Mutating a nanobody against glutathione peroxidase

The starting design was a 117-residue nanobody that sat on a patch of glutathione peroxidase made mostly of loops.

Target sequence: MAACKESPFYNFKVLDRNGREYPLSSTKGKVVLVVNTASKCSFTAQYQGLEDIYRQLREQYEEGFVILGFPCNQFLRQEPGSNDEIQSFCQLNYGVTFPVLAKVNVNGGQTAPIYRWLKKQKRESLGCRRITWNFTKFVIDRHGRVRSRWSPTRKPENLEAHLVELLKEH

Starting nanobody: EVQLVESGGGLVQPGRSLTLSCAASGFISSIQSMGWYRQAPGKQRELVAAIFKSYANYADSVKGRFTISRDNAKNSIYLQMNSLRPEDTALYYCAAQTPDDTDIMYWGQGTQVTVSS

Predicted starting complex, target first:
């Protein structure tokens, strides 16, 4: 605890759907679930589970929990639309109320700095740093530390106990 | 390097069926996802069906009519196309991605499907 430095997480520049900065500093003290998303994927139905968890944990822990969706077109081009089209899709089909941000790259030479950092913090269960598919999840605790990474096949509802555990930490 | 070879295209009447095949060779142990795309004359190439592990998804225009499947023992994917329509006429391409670089898609040379009475 001595010489506690602020996590790099809060200083990365990320953009909202309008191309304006989304202030990651606003997530200080919150448990954050980061998910790369797509609207044309077999896992796109996970938006429902994400929204269900978001509403449930916000009801219980209020502003202590946030989900950040990062649309990404890198997996078989399954997110080809504009940011506006992506927002409309999420709202109309799944009633999404958590922030869905501007589209980013998560692998390759143009990887967003936040994803370059996240990948260095946690690997998937078989050791891979690269994002393997749509709906890969990272969980960040109230101090900006990456506590876990969950594969695309793990449904959002299976994260609840882990998220609650971190929400109970100070 | 990954090489993809499509087969099974042809001329068929509306309402009939075709099965497309795509065989992968080369450094195939690293392939995580594969798919079928099509390009009609004067149009952009569009995703038809994709498979990641055992999970499949489809373009809205083909749901309920087309089925993608994968045979890992033969390193092949298939596209079963039922109830074919003239608007399904296109050059059909097999594609694959490796986890090493998700900006690169490997493409086959395509197989023509023509649906005409």

Of the binder's three recognition loops, CDR1 lay against target L76 and W133, CDR2 covered target K40 to F43 and reached W133, and CDR3 ran along target Q74 to R77 and met R130. Numbering is sequential along each chain, not by an antibody scheme. All structures and effects on binding were computed, not measured. Each mutant was made from the best binder so far, called the parent, and compared with it.

The first mutant was A56G+Q97G+T102S. Binder A56 had grazed target S42, Q97 had hydrogen-bonded to the backbone of target Q74 and L76, and T102 had rested on target Q74 and F75. The set was predicted to reduce affinity, and no reliable pose emerged. Losing the glutamine's bonds was a plausible cause, though no mutation was isolated.

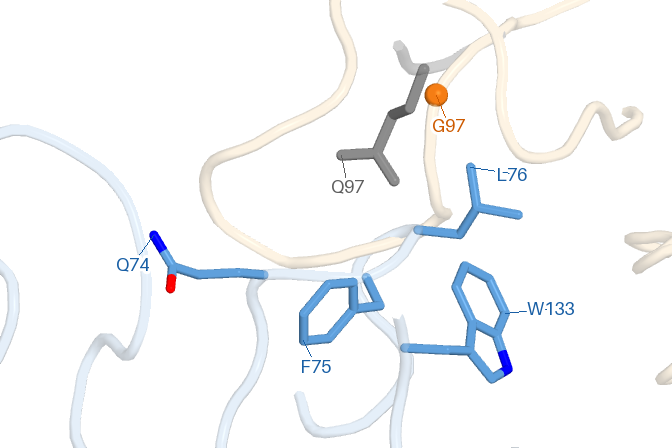
Q97G, overlaid on the parent's pose near target Q74, F75, L76 and W133, with the old side chain gray, the new residue orange and target residues blue. The close-ups each come from a single predicted structure, whose polar contacts are dashed; the text follows the consensus of the predictions, so the two can differ.

S33D changed a serine that lay against target L76 and W133. The mutation undermined the modelled interaction and left the pose uncertain. A charged carboxylate was probably costly to bury between two hydrophobic side chains.

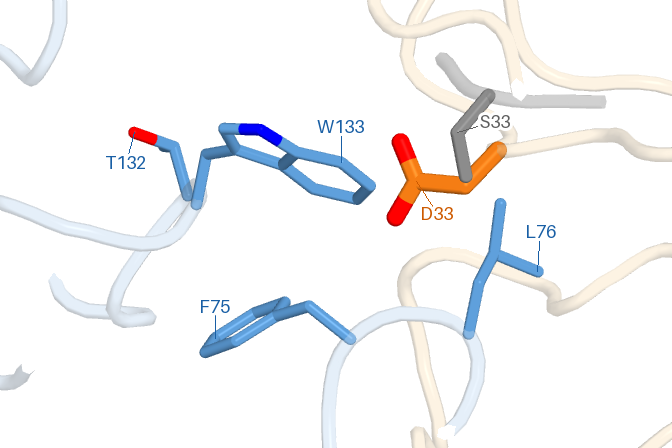
S33D beside target L76 and W133.

F52W enlarged a CDR2 ring that touched target F43 and W133. With it in place, the binder was predicted to outperform the parent, and it became the new parent. The tryptophan kept both contacts and added target T132 and P152, while binder P99 settled against target R130. The broader indole likely covered this hydrophobic surface more fully.

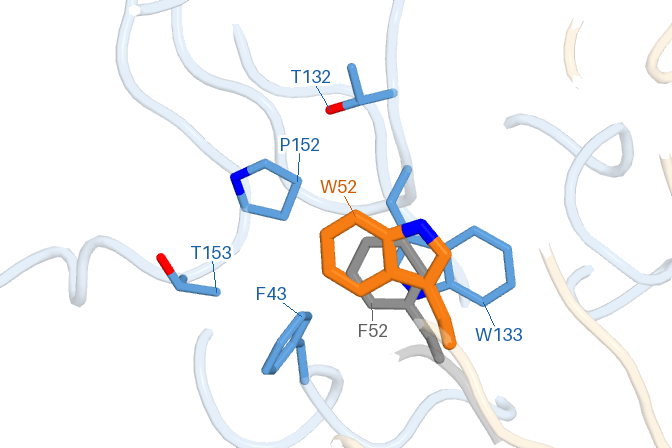
F52W among target F43, T132, W133 and P152.

Q97R replaced the glutamine that bonded to the backbone of target Q74 and L76 and leaned on F75 and L76. Computed binding was greatly weakened, with no dependable pose. Arginine, longer and charged, probably could not reproduce the amide's hydrogen-bond geometry.

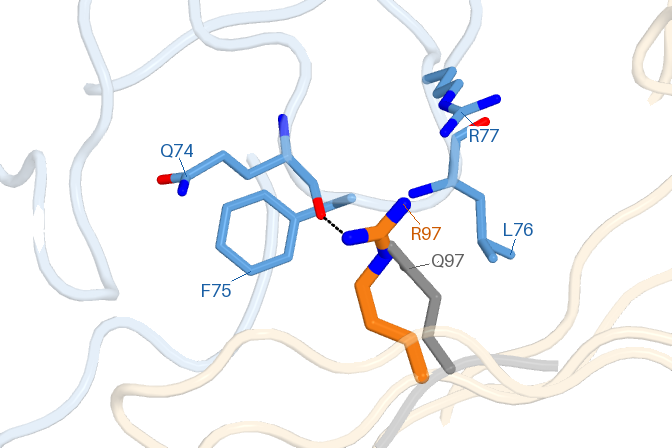
Q97R near target Q74, F75, L76 and R77.

Q97W put a large ring in place of that same backbone-bonding glutamine. It was predicted to be highly unfavorable for binding, and the binder could not be placed with confidence. Added hydrophobic bulk apparently was no substitute for the amide.

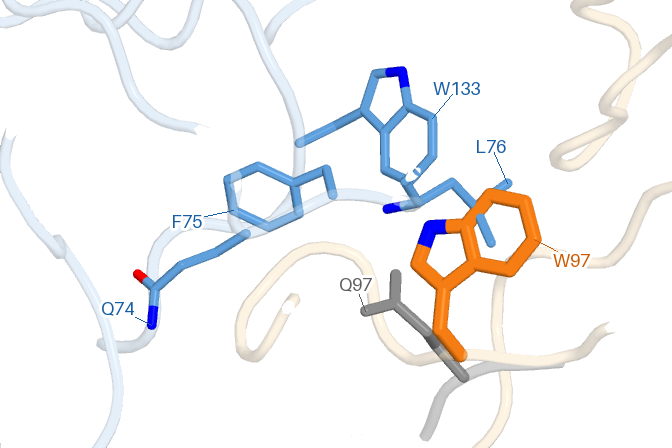
Q97W, overlaid on the parent's pose near target Q74, F75, L76 and W133.

I28T altered a CDR1 residue with no consistent target contact. The variant was expected to bind more strongly than the parent and was carried forward. The threonine made no consistent contact either, so the contacts did not explain the gain.

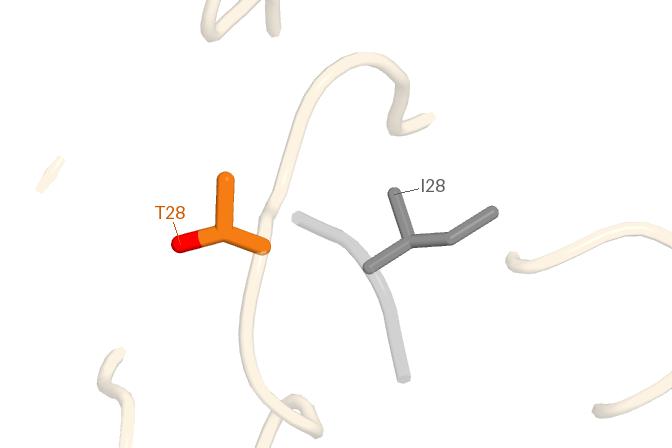
I28T, with the parent overlaid on the new pose and no target residue close enough to draw.

Next came Q32T+W52Y+N57T. Binder Q32 had touched target W133, and W52 had covered target F43, W133, P152 and T153. Binder N57 had lain on target C41 and S42, hydrogen-bonding to Q78 and the K40 backbone. The prediction marked the set as sharply affinity-reducing. T32 lost steady contact, Y52 kept only target F43 and W133, and T57 kept only target S42. Any of these losses could have contributed.

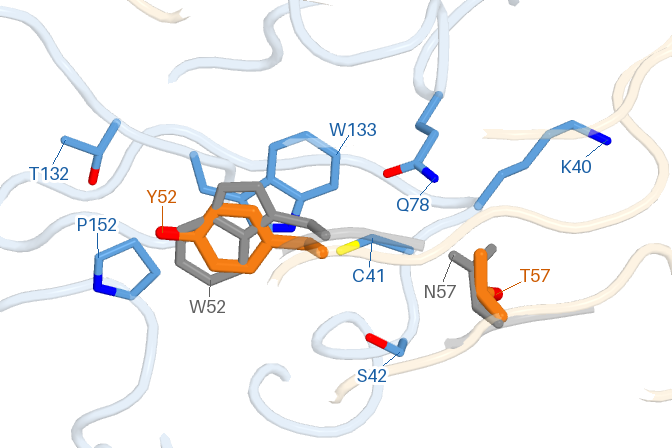
W52Y and N57T near target K40, C41, S42, Q78, W133 and P152.

M34V shortened a CDR1 residue that only brushed target L76. The change reinforced the modelled interaction and was kept. Valine touched L76 just as lightly, so the contacts offered no explanation, although an effect on the loop's own packing was possible.

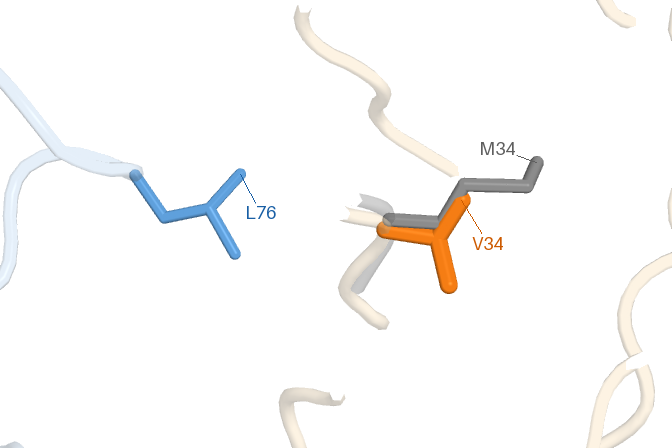
M34V beside target L76.

V34T+N57Y+T102H changed that valine, the asparagine on target K40, C41 and S42, and the threonine on target Q74 and F75. With all three in place, the binder was predicted to underperform the parent. T34 still grazed target L76, and Y57 lay on target K40 and C41 without the backbone bond. H102 added contact with target R130 and a hydrogen bond to N107, and binder Q32 bonded to the target T132 backbone. These gains apparently did not offset the costs, perhaps including the lost asparagine bond.

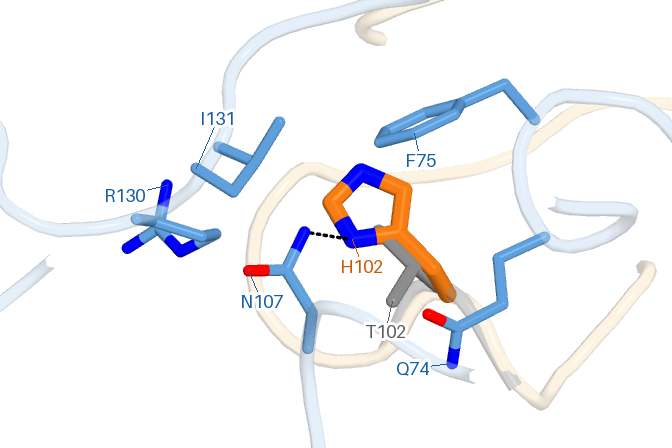
T102H near target Q74, F75, N107 and R130.

V34L+G35Y+Y55Q altered two residues that skimmed target L76 and a tyrosine resting on target F43 and T153. The computed call was much weaker binding, and no trustworthy pose resulted. Crowding at position 35 or loss of the ring at 55 might have been responsible, but the effects could not be separated.

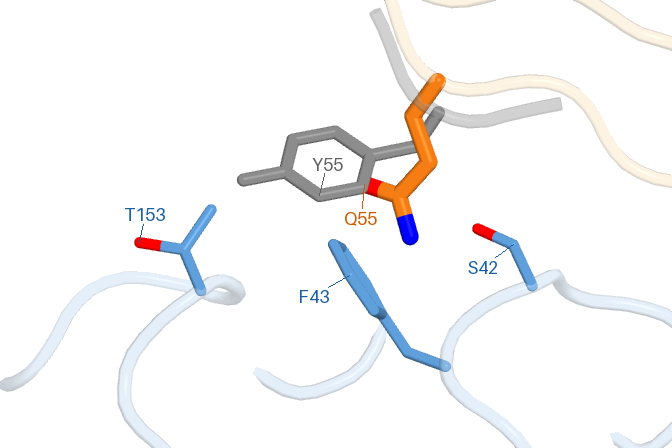
Y55Q, overlaid on the parent's pose near target S42, F43 and T153.

W52F restored phenylalanine where tryptophan spanned target F43, W133, P152 and T153. It was predicted to be unfavorable for binding. The smaller ring reached only F43 and W133. Binder D100 gained a salt bridge to target R130, and binder T102 a hydrogen bond to target N107, but these seemingly did not repay the lost packing.

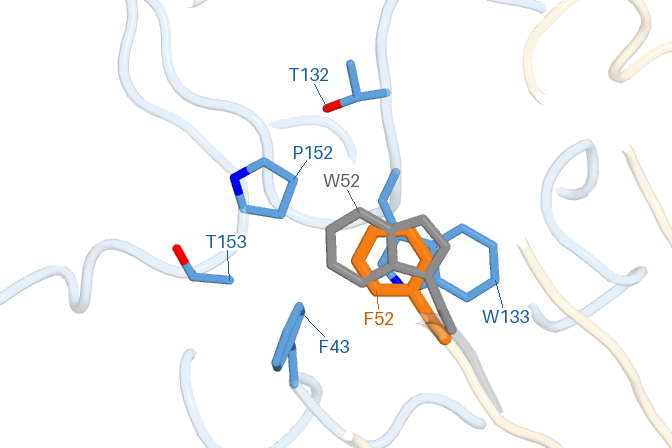
W52F among target F43, W133, P152 and T153.

G35K added a long, charged side chain where glycine scarcely met target L76. The variant was expected to bind far more weakly than the parent, and its pose was unresolved. Together with the mutant containing G35Y, this suggested little room at this position.

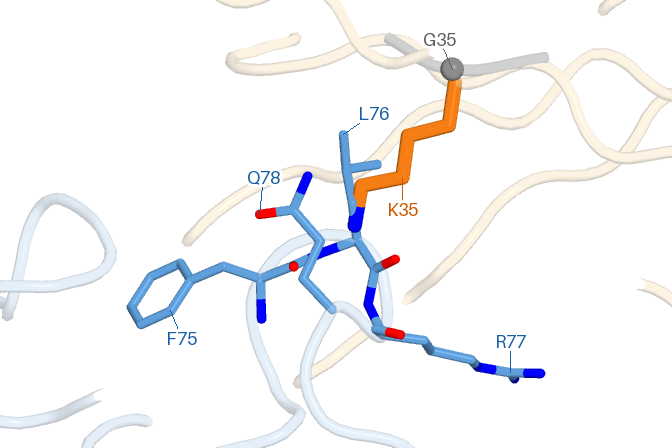
G35K, overlaid on the parent's pose near target F75, L76, R77 and Q78.

S33A+Q97F+T102Y replaced the serine on target L76 and W133, the glutamine bonded to target Q74 and L76, and the threonine on target Q74 and F75. It was computed to be strongly affinity-reducing. A33 kept the serine's contacts, F97 lay against target F75, L76 and W133 without hydrogen bonds, and Y102 made no lasting contact. The single mutations at position 97 made the missing amide a likely contributor.

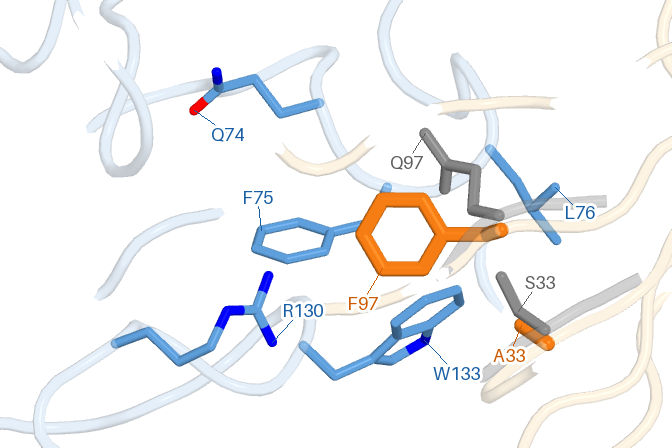
Q97F and S33A near target Q74, F75, L76 and W133.

W52V put a small, branched side chain in place of the indole on target F43, W133, P152 and T153. This severely undermined the predicted interaction, leaving no convincing pose. Valine was probably too short to span that surface.

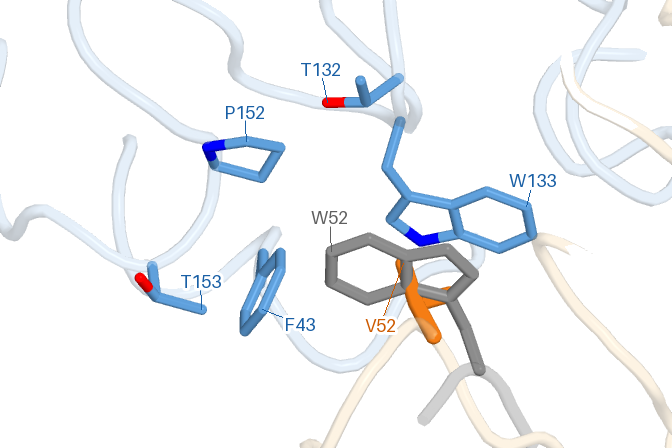
W52V among target F43, W133, P152 and T153.

S33G+P99S+I104T changed the serine against target L76 and W133, the proline against target R130, and an isoleucine without steady contact. With these in place, the binder was predicted to outperform the parent, and it took over that role. G33 and S99 only grazed their former partners, and T104 had no steady contact. Binder Q32 gained contact with target W133, and binder N57 a bond to the target S42 backbone, while binder Q97 lost its packing against target F75 and L76. The loops may have settled differently, but no single mutation could be credited.

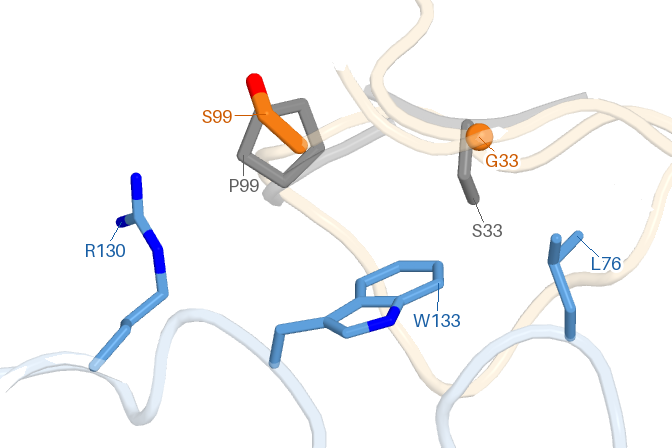
S33G and P99S near target L76, R130 and W133.

N57V replaced the asparagine that bonded to the backbone of target K40 and S42 and lay against C41 and S42. Modelled binding was far weaker than the parent's. Valine merely brushed target S42 and W133, and its side chain's inability to hydrogen-bond was the likely reason.

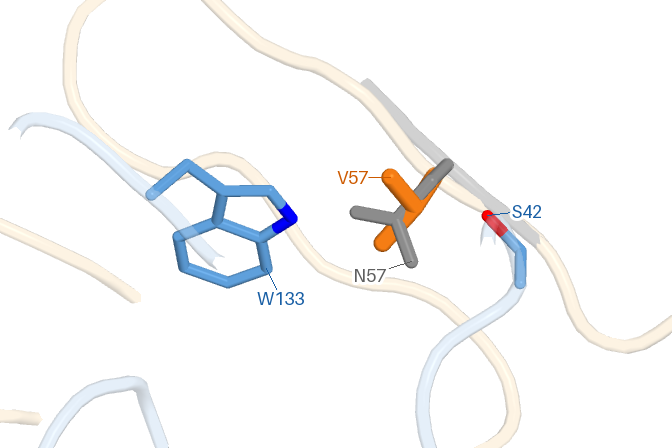
N57V, with the parent overlaid on the new pose, near target S42 and W133.

N57Q lengthened the same backbone-bonding side chain by one carbon. It was predicted to be unfavorable for binding. Glutamine touched target K40, C41 and S42 and kept the S42 bond, but lost the one to K40. The amide's reach therefore seemed to matter as well as its chemistry.

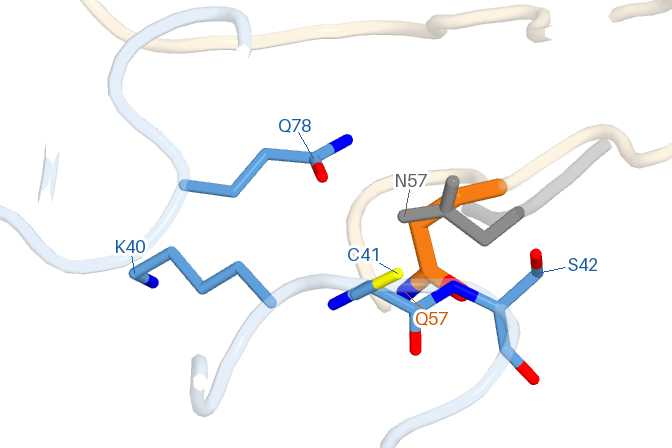
N57Q near target K40, C41, S42 and Q78.

The best design overall carried I28T+S33G+M34V+F52W+P99S+I104T. It was predicted to bind far better than the start, with a confidently modelled interface.

Final nanobody: EVQLVESGGGLVQPGRSLTLSCAASGFTSSIQGVGWYRQAPGKQRELVAAIWKSYANYADSVKGRFTISRDNAKNSIYLQMNSLRPEDTALYYCAAQTSDDTDTMYWGQGTQVTVSS

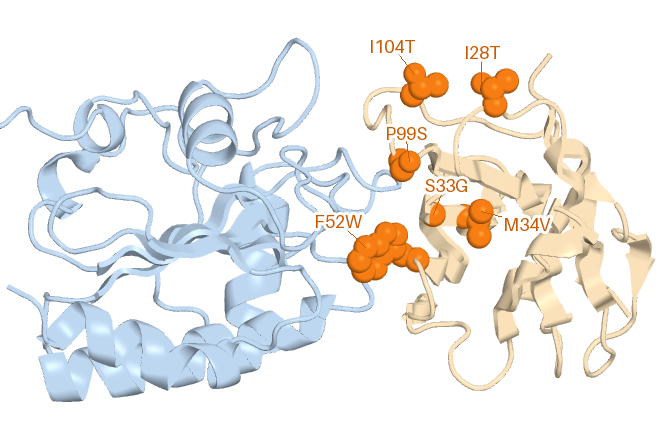
The final complex, with the target pale blue, the binder pale orange and the side chains that differ from the start as orange spheres.

Against this target, the predictions favored a broad aromatic side chain and two well-placed amides. Binder W52 covered target F43, W133 and P152, and smaller residues did worse there. Binder N57 bonded to the backbone of target K40 and S42, and binder Q97 to that of target Q74 and L76. Every mutant replacing either amide fared worse. Around them, binder Q32 and Y55 met the target's aromatic patch, while binder Y37, T102, D103 and M105 lined the target loop from Q74 to R77, though none of these was tested alone.

The predictions also favored binder T28 and V34, for reasons the contacts did not reveal, and small, uncharged residues at 33 and 35 beside target L76. They disfavored aspartate at 33, lysine at 35, and trading the backbone hydrogen bonds at 57 or 97 for hydrophobic bulk, even when new contacts appeared.